Mutating a nanobody against cytidine deaminase

The target is cytidine deaminase from the Terrabacteria group: MNDGIFKKEWLTEVLEAQSRAYTPYSNFNVGALLITEDDEYIYGANIENAAYPASICAERTALVSAYANNKKKFKAIVIVTDAPGPASPCGVCRQVMKELCHDEMPVYLTSKTGEVIKRTVDDLLPLGFSGKDMD

The starting nanobody binder, numbered sequentially like the target: QVQLVESGGGLVQAGGTLKLSCAASGSISSINVMAWYRQAPGKQRELVASITSRDETVYADSVKGRFTISKDNAENTLYLRMNSLKPEDTAVYYCKASKLEGIVPQHYWGQGTQVTVSS

In silico complex, binder last:
């Protein structure tokens, strides 16, 4: 099983995912590329809503669509934003990743200029609430 | 299905220029990413350059400033202009397309075209 080591080709794919964003209110586009255990790509992009709490972040769109299509094992996720450098996911998306991804899964934070920072799901939400806390 | 046919390879002296073409045909309406890869003898295939549906580009560090990827949507053709060629650029060059069907892109590869750069 590959350990989700970053591939430069993922930068192009996550930029393509970002192009699918719907951001009429902020004009701030986020793309996500979810890599399955079988090296398949699943695109995510943020979809804003006039009722702001109904907005859904790019990471979440990728993860929920993967689950709806019975793809539940992931080796990495790549995130790109319109920020000038790599930017971290919002708190909701960190919690969604904590629920659906293993703690050690790489989260690659990237910029449009190609900068890459590696984190893990656990790095982004240390001591995060999970199903293990409900046992 | 997508068919990709590369052309434009050949022998060139160091410092020279080549332009590769990749013609796409078949069910091409949902191609989202196209790319050039290369493979030198005994080495793994590596990304050279790629381009999104919005013409955003990514280049391998070894070719930045020397190679230019572009596409012509009317002709469904991907190009790679290679300037200032070096012997290290010698490889088989492959065209790749990603076509989105459902939520997982499908990947299609050409057969490759040989580029040989003599010193």
């Amino acid at each position: 099983m590959n350990d989700g080591i970053f591939k430069k080709e993922w930068l192009t794919e996550v930029l393509e995912a970002q192009s699918r964003a719907y951001t009429p209110y902020s004009n701030f586009n986020v793309g996500a590329l979810l890599i399955t255990e079988d090296d398949e790509y699943i695109y995510g992009a943020n979809i804003e809503n006039a009722a702001y709490p109904a907005s859904i972040c790019a990471e979440r769109t990728a993860l929920v669509s993967a689950y709806a299509n019975n793809k539940k094992k992931f080796k990495a996720i790549v995130i790109v934003t319109d920020a000038p450098g790599p930017a971290s996911p919002c708190g909701v998306c960190r919690q969604v990743m904590k629920e659906l991804c293993h703690d050690e899964m790489p989260v690659y934070l990237t910029s449009k200029t190609g900068e890459v920072i590696k984190r893990t799901v656990d790095d982004l939400l240390p001591l995060g609430f999970s199903g293990k806390d409900m046992d | 299905q997508v068919q990709l046919v590369e052309s434009g390879g050949g022998l060139v002296q160091a410092g020279g220029t080549l332009k590769l073409s990749c013609a796409a045909s078949g069910s091409i309406s949902s191609i989202n990413v196209m790319a050039w890869y290369r493979q030198a003898p005994g080495k793994q295939r590596e990304l050279v350059a790629s381009i999104t549906s919005r013409d955003e580009t990514v280049y391998a560090d070894s070719v930045k400033g020397r190679f230019t990827i572009s596409k012509d949507n009317a002709e469904n053709t991907l190009y790679l202009r290679m300037n200032s060629l070096k012997p290290e650029d010698t490889a088989v060059y492959y065209c790749k397309a990603s076509k989105l069907e459902g939520i997982v892109p499908q990947h299609y590869w050409g057969q490759g075209t040989q580029v040989t750069v003599s010193s």

Every structure and outcome here is computed by a model, not measured in an experiment.

What happens when the binder takes V to L at position 33 in CDR1, plus S to T at position 50 and I to R at position 51 in CDR2? Prediction: a large loss against the starting design, which remains the current lead. V33 rested against target helix residues T12, E13 and E16, S50 hydrogen-bonded to that T12, and I51 grazed it. The candidate cannot be placed reliably, so no contacts single out a cause.

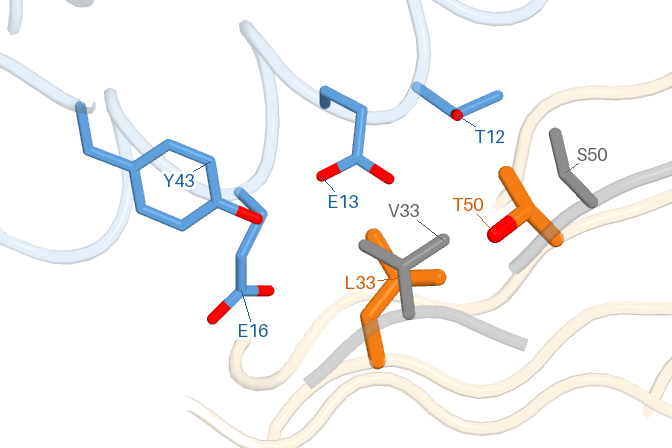
V to L at position 33 and S to T at position 50 near target T12, E13, E16 and Y43, with old side chains gray, new ones orange and target residues blue. Here and below, any dashes link polar atoms that lie close in one sampled model; the discussion ignores those that don't recur across predictions.

How does D to G at position 55 in CDR2 fare? Prediction: a better binder, and the new lead. Neither residue makes lasting contact with the target, so contacts do not explain the gain. Glycine may let the loop turn more easily.

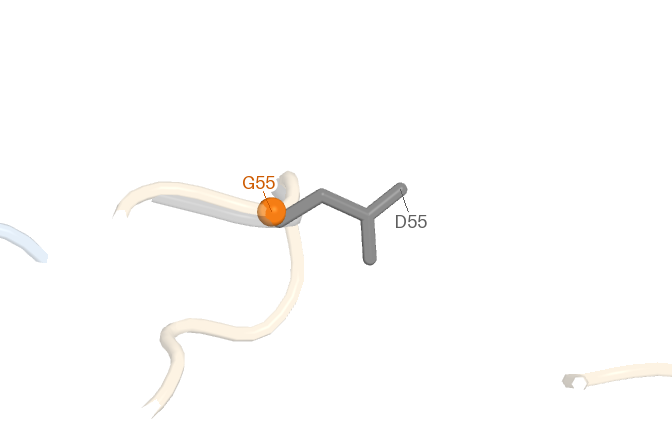
D to G at position 55, with no target residue near enough to draw.

What about S to T at position 50 with I to S at position 51? Prediction: a much poorer binder, so the lead stands. The model again finds no dependable placement, leaving the bond to target T12 uncertain. Both candidates with T50 have also replaced I51, so the effects cannot yet be separated.

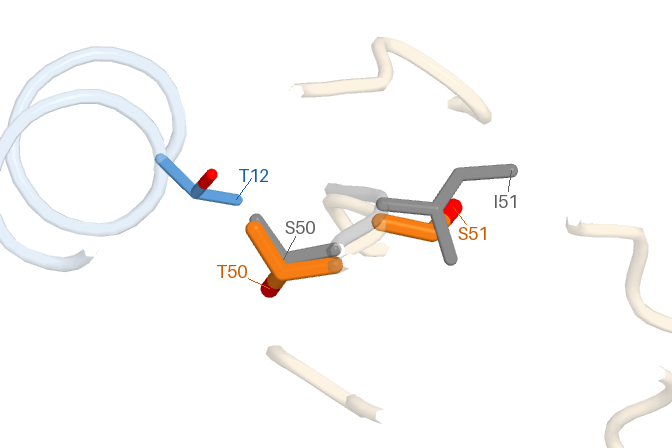
S to T at position 50 and I to S at position 51 beside target T12.

Suppose S to T at position 50 comes with E to R at position 101 and P to V at position 105, both in CDR3? Prediction: a large gain, and all three mutations carry forward. T50 keeps the hydrogen bond to target T12, which casts suspicion on replacing I51 in the earlier losses. Position 101 stays clear of the target. V105 lies against target Y41 and Y43 as proline did, but adds a backbone-to-backbone hydrogen bond with the Y41 strand, plausibly through the amide hydrogen that proline lacks. Binder K96 also gains a salt bridge to target E9. No mutation can take sole credit.

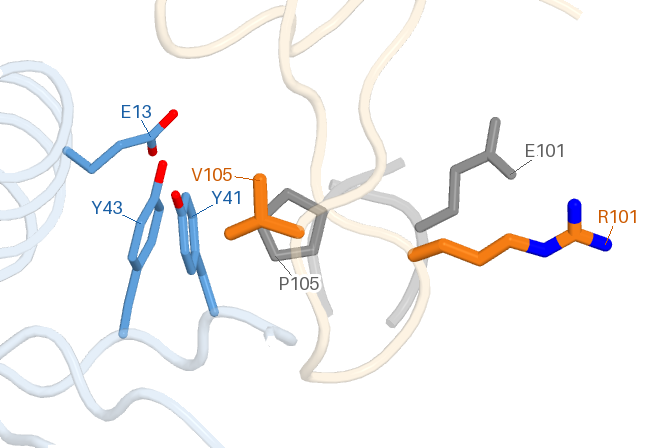
P to V at position 105 and E to R at position 101, with target E13, Y41 and Y43.

What follows from V to Y at position 104 and V to F at position 105? Prediction: a far poorer binder than the current lead. Y104 still meets target E40 and K71, and F105 retains the strand bond and its neighbors. However, binder T52 leaves target L15, and binder L100 leaves target Y43. The bulky rings may disturb how the binder sits.

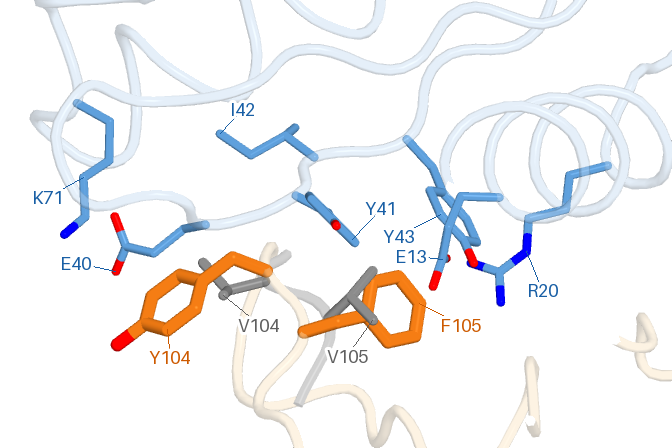
V to Y at position 104 and V to F at position 105 near target E40, Y41, Y43 and K71.

How about S to Y at position 53 in CDR2, with S to I at position 98 and L to Y at position 100 in CDR3? Prediction: a large loss, and none is kept. S53 hydrogen-bonded to target E16, S98 did so to target E13, and L100 touched target Y43. The candidate has no trustworthy placement. Small hydroxyl groups may suit these glutamates better than bulky replacements.

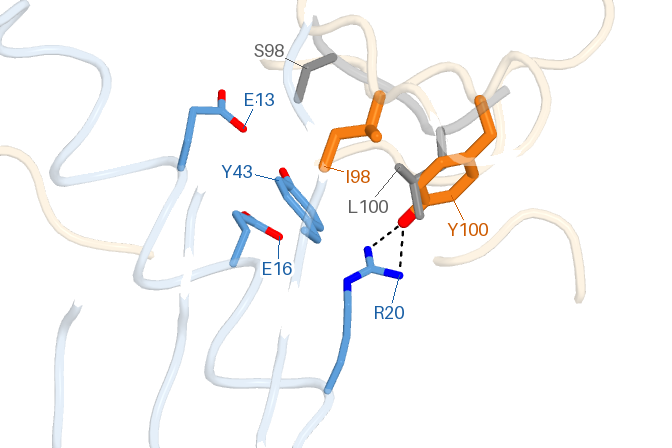
S to I at position 98 and L to Y at position 100, with target E13, E16, R20 and Y43.

What do T to I at position 50 and V to G at position 104 do? Prediction: binding falls far below the current lead. I50 still touches target T12 but has no hydroxyl to bond with it. G104 gives up target E40 and K71 and only brushes Y41. Binder V33, T52 and V58 also shed helix contacts, suggesting a looser fit overall.

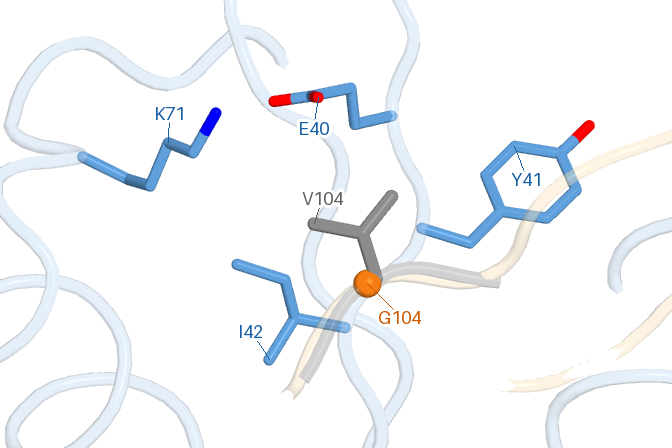
V to G at position 104 near target E40, Y41, I42 and K71.

Where do E to D at position 56 in CDR2 and V to T at position 105 leave the binder? Prediction: a poorer binder, so the lead holds. E56 leaned on target L15, which the shorter aspartate scarcely reaches. T105 preserves the strand bond but puts a polar group against target Y41 and Y43. Either could be costly, even though binder V104 picks up target I42.

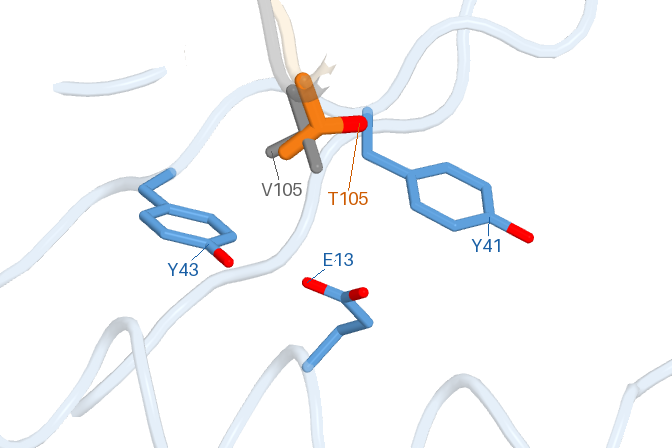
V to T at position 105, with target E13, Y41 and Y43.

What comes of V to A at position 58 and Y to V at position 59 in CDR2, with S to K at position 98? Prediction: a large loss, leaving the lead unchanged. K98 trades a hydrogen bond to target E13 for salt bridges to E9 and E13. But A58 loses valine's hold on target K8, L11 and T12, and V59 loses the backbone bond to target K8. The new charge pairing apparently cannot offset that retreat from the helix.

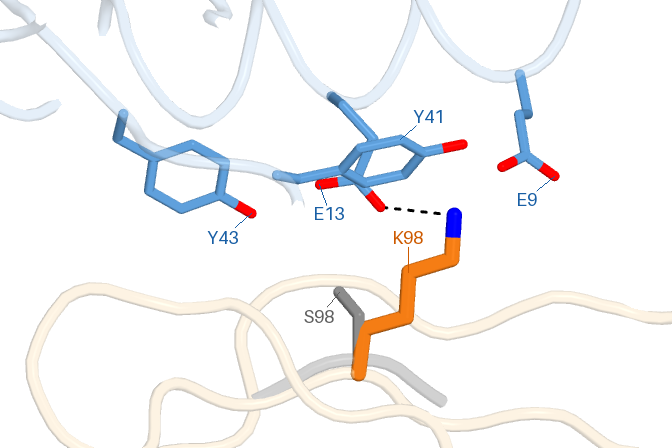
S to K at position 98, with target E9, E13, Y41 and Y43.

And K to V at position 99 with V to L at position 104, both in CDR3? Prediction: a gain, and this candidate becomes the lead. Position 99 has no persistent target contact either way. L104 keeps target E40 and exchanges K71 for I42, a nonpolar partner that may suit leucine, while binder T52 loses target L15. Neither mutation is tested alone.

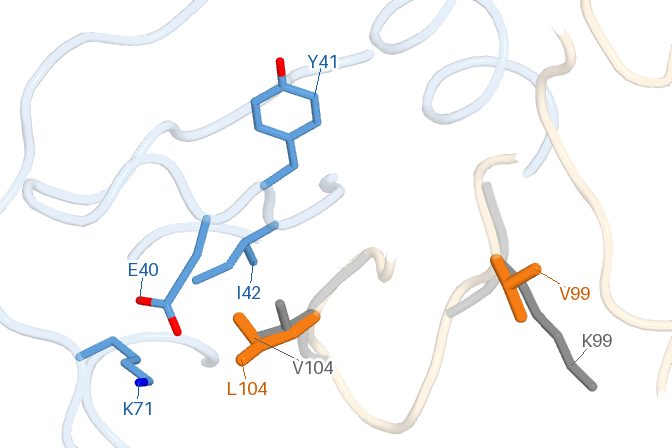
V to L at position 104 and K to V at position 99, with target E40, Y41, I42 and K71.

What if the binder takes V to M at position 33, with K to H at position 96 and I to F at position 103 in CDR3? Prediction: a much poorer binder than the current lead. F103 adds target K71 to isoleucine's partners, I42 and N69. However, M33 loses target E16, and H96, shorter and mostly uncharged, loses the salt bridge to target E9. Those losses may outweigh the ring's extra reach.

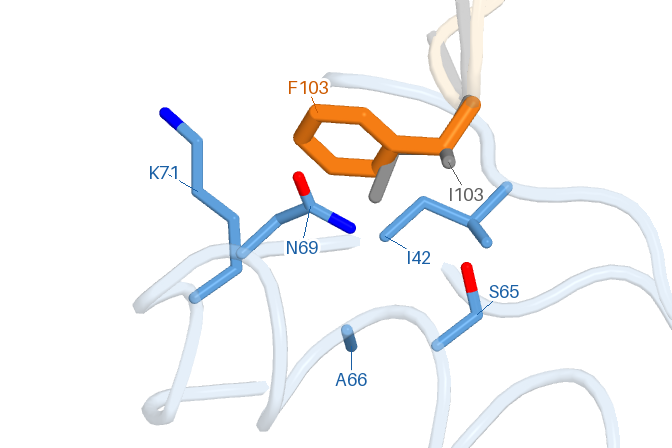
I to F at position 103 near target I42, N69 and K71.

How do Y to Q at position 59, L to Y at position 104 and H to L at position 107 in CDR3 play out? Prediction: a large loss, and the lead stays. Y104 adds target K71, and L107 reaches beyond target Y41 to E9 and E13. Yet the binder shifts: Q59 lacks the bond to target K8, and binder V33 leaves target T12 and E13. The added contacts seem to come at the expense of the original seating.

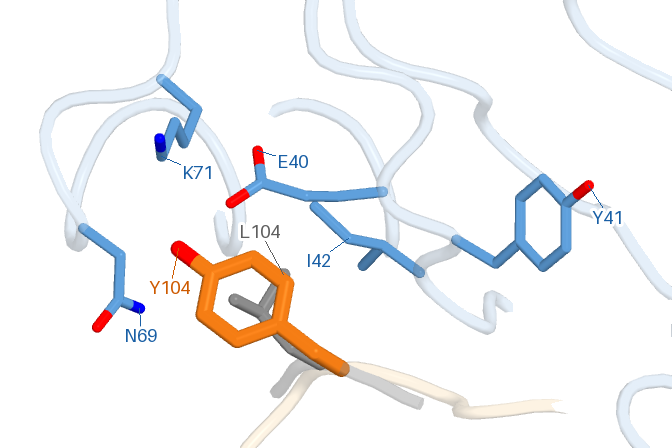
L to Y at position 104 near target E40, I42 and K71.

What does R to H at position 54 in CDR2 do by itself? Prediction: a poorer binder, so arginine stays. R54 hydrogen-bonded to the backbone of target L15 and lay against S19, despite the nearby positive charge of target K112. H54 bonds to target S19 instead. Binder T52 gains helix contacts while binder V58 loses target T12. Arginine's reach seems worth the possible repulsion.

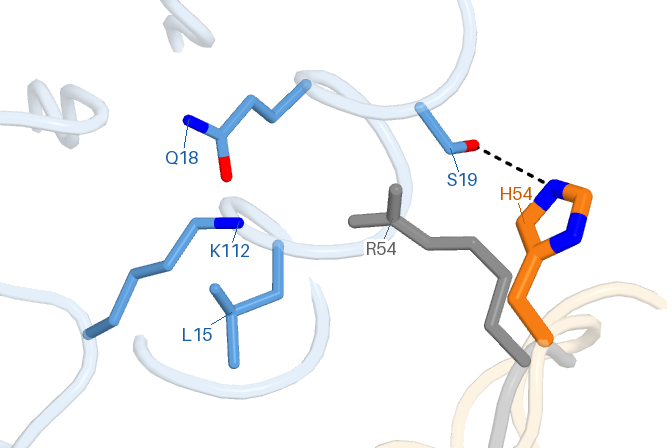
R to H at position 54, with target L15, Q18, S19 and K112.

What about R to N at position 54 with I to V at position 103? Prediction: a large loss against the current lead. N54 misses the target L15 backbone and only skims S19, while V103 keeps target N69 but loses I42. Binder E56 gains a salt bridge to target K112, but binder T50 loses its bond to target T12. Both new side chains may be too short.

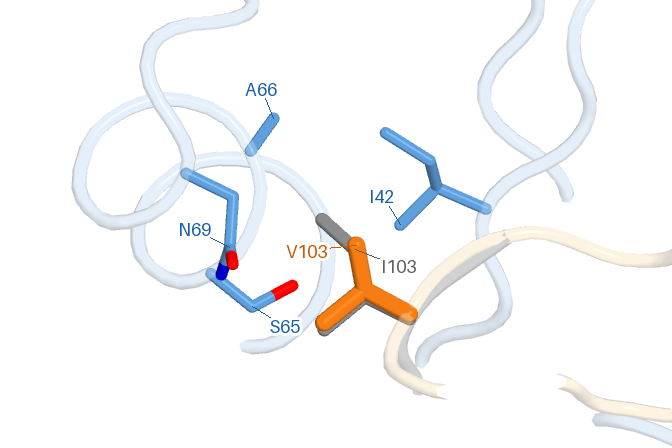
I to V at position 103, with target I42, S65, A66 and N69.

How does the binder respond to S to A at position 53, Y to W at position 59 and L to I at position 104? Prediction: a loss, so none carries forward. W59 keeps the backbone bond to target K8, and I104 still meets target E40 and I42. A53 retains its backbone bond to target E16 but lacks serine's side-chain bond, a plausible though unisolated cause.

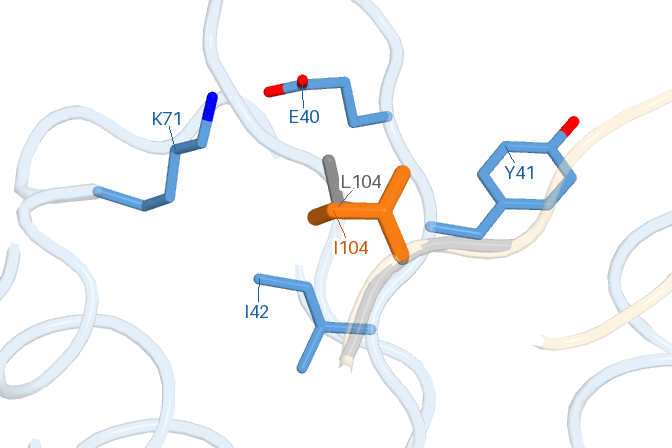
L to I at position 104, with target E40, Y41, I42 and K71.

What results from V to I at position 33, Y to R at position 59 and L to Y at position 104? Prediction: a far poorer binder, and the lead is retained. I33 preserves valine's contacts, and Y104 adds target K71. R59 loses the backbone bond to target K8, perhaps through charge repulsion. Every candidate with Y104 shows a large predicted loss, though always alongside other mutations.

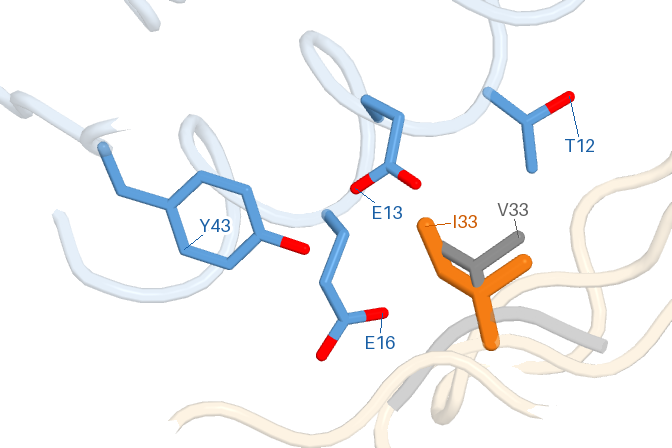
V to I at position 33 near target T12, E13, E16 and Y43.

The best design overall carries T50, G55, V99, R101, L104 and V105. It has a confidently modelled interface and is a far better predicted binder than the start: QVQLVESGGGLVQAGGTLKLSCAASGSISSINVMAWYRQAPGKQRELVATITSRGETVYADSVKGRFTISKDNAENTLYLRMNSLKPEDTAVYYCKASVLRGILVQHYWGQGTQVTVSS

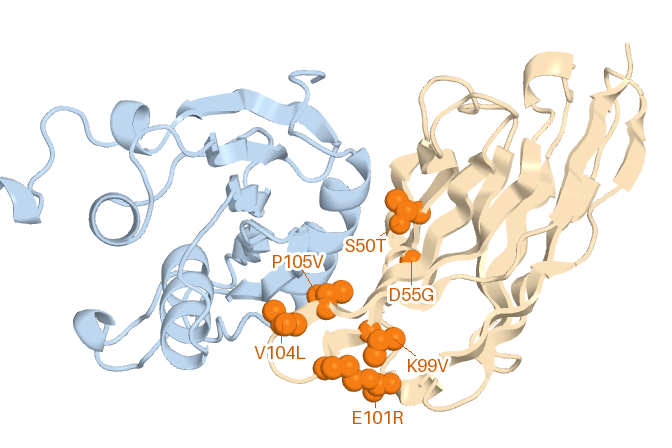
The whole final complex, with the target pale blue, the binder pale orange and side chains that differ from the start as orange spheres.

The predictions favor a binder that holds both the target's K8 to S19 helix and its E40 to Y43 strand, though most of the evidence comes from combined mutations. Along the helix, they favor small hydroxyl side chains at binder positions 50, 53 and 98, facing target T12, E16 and E13, and valines at 33 and 58 for close packing. Binder 59 appears to need an aromatic residue to support its backbone bond to target K8. Long side chains suit binder 54 and 56, where arginine and glutamate reach target L15, and lysine at binder 96 complements target E9.

Along the strand, the predictions favor medium nonpolar side chains at binder 103 to 105, with the backbone at 105 free to bond to target Y41. Away from the target, they favor glycine at binder 55. They argue against replacing binder I51, shortening R54, and placing either glycine or bulky rings in the CDR3 stretch that meets the strand.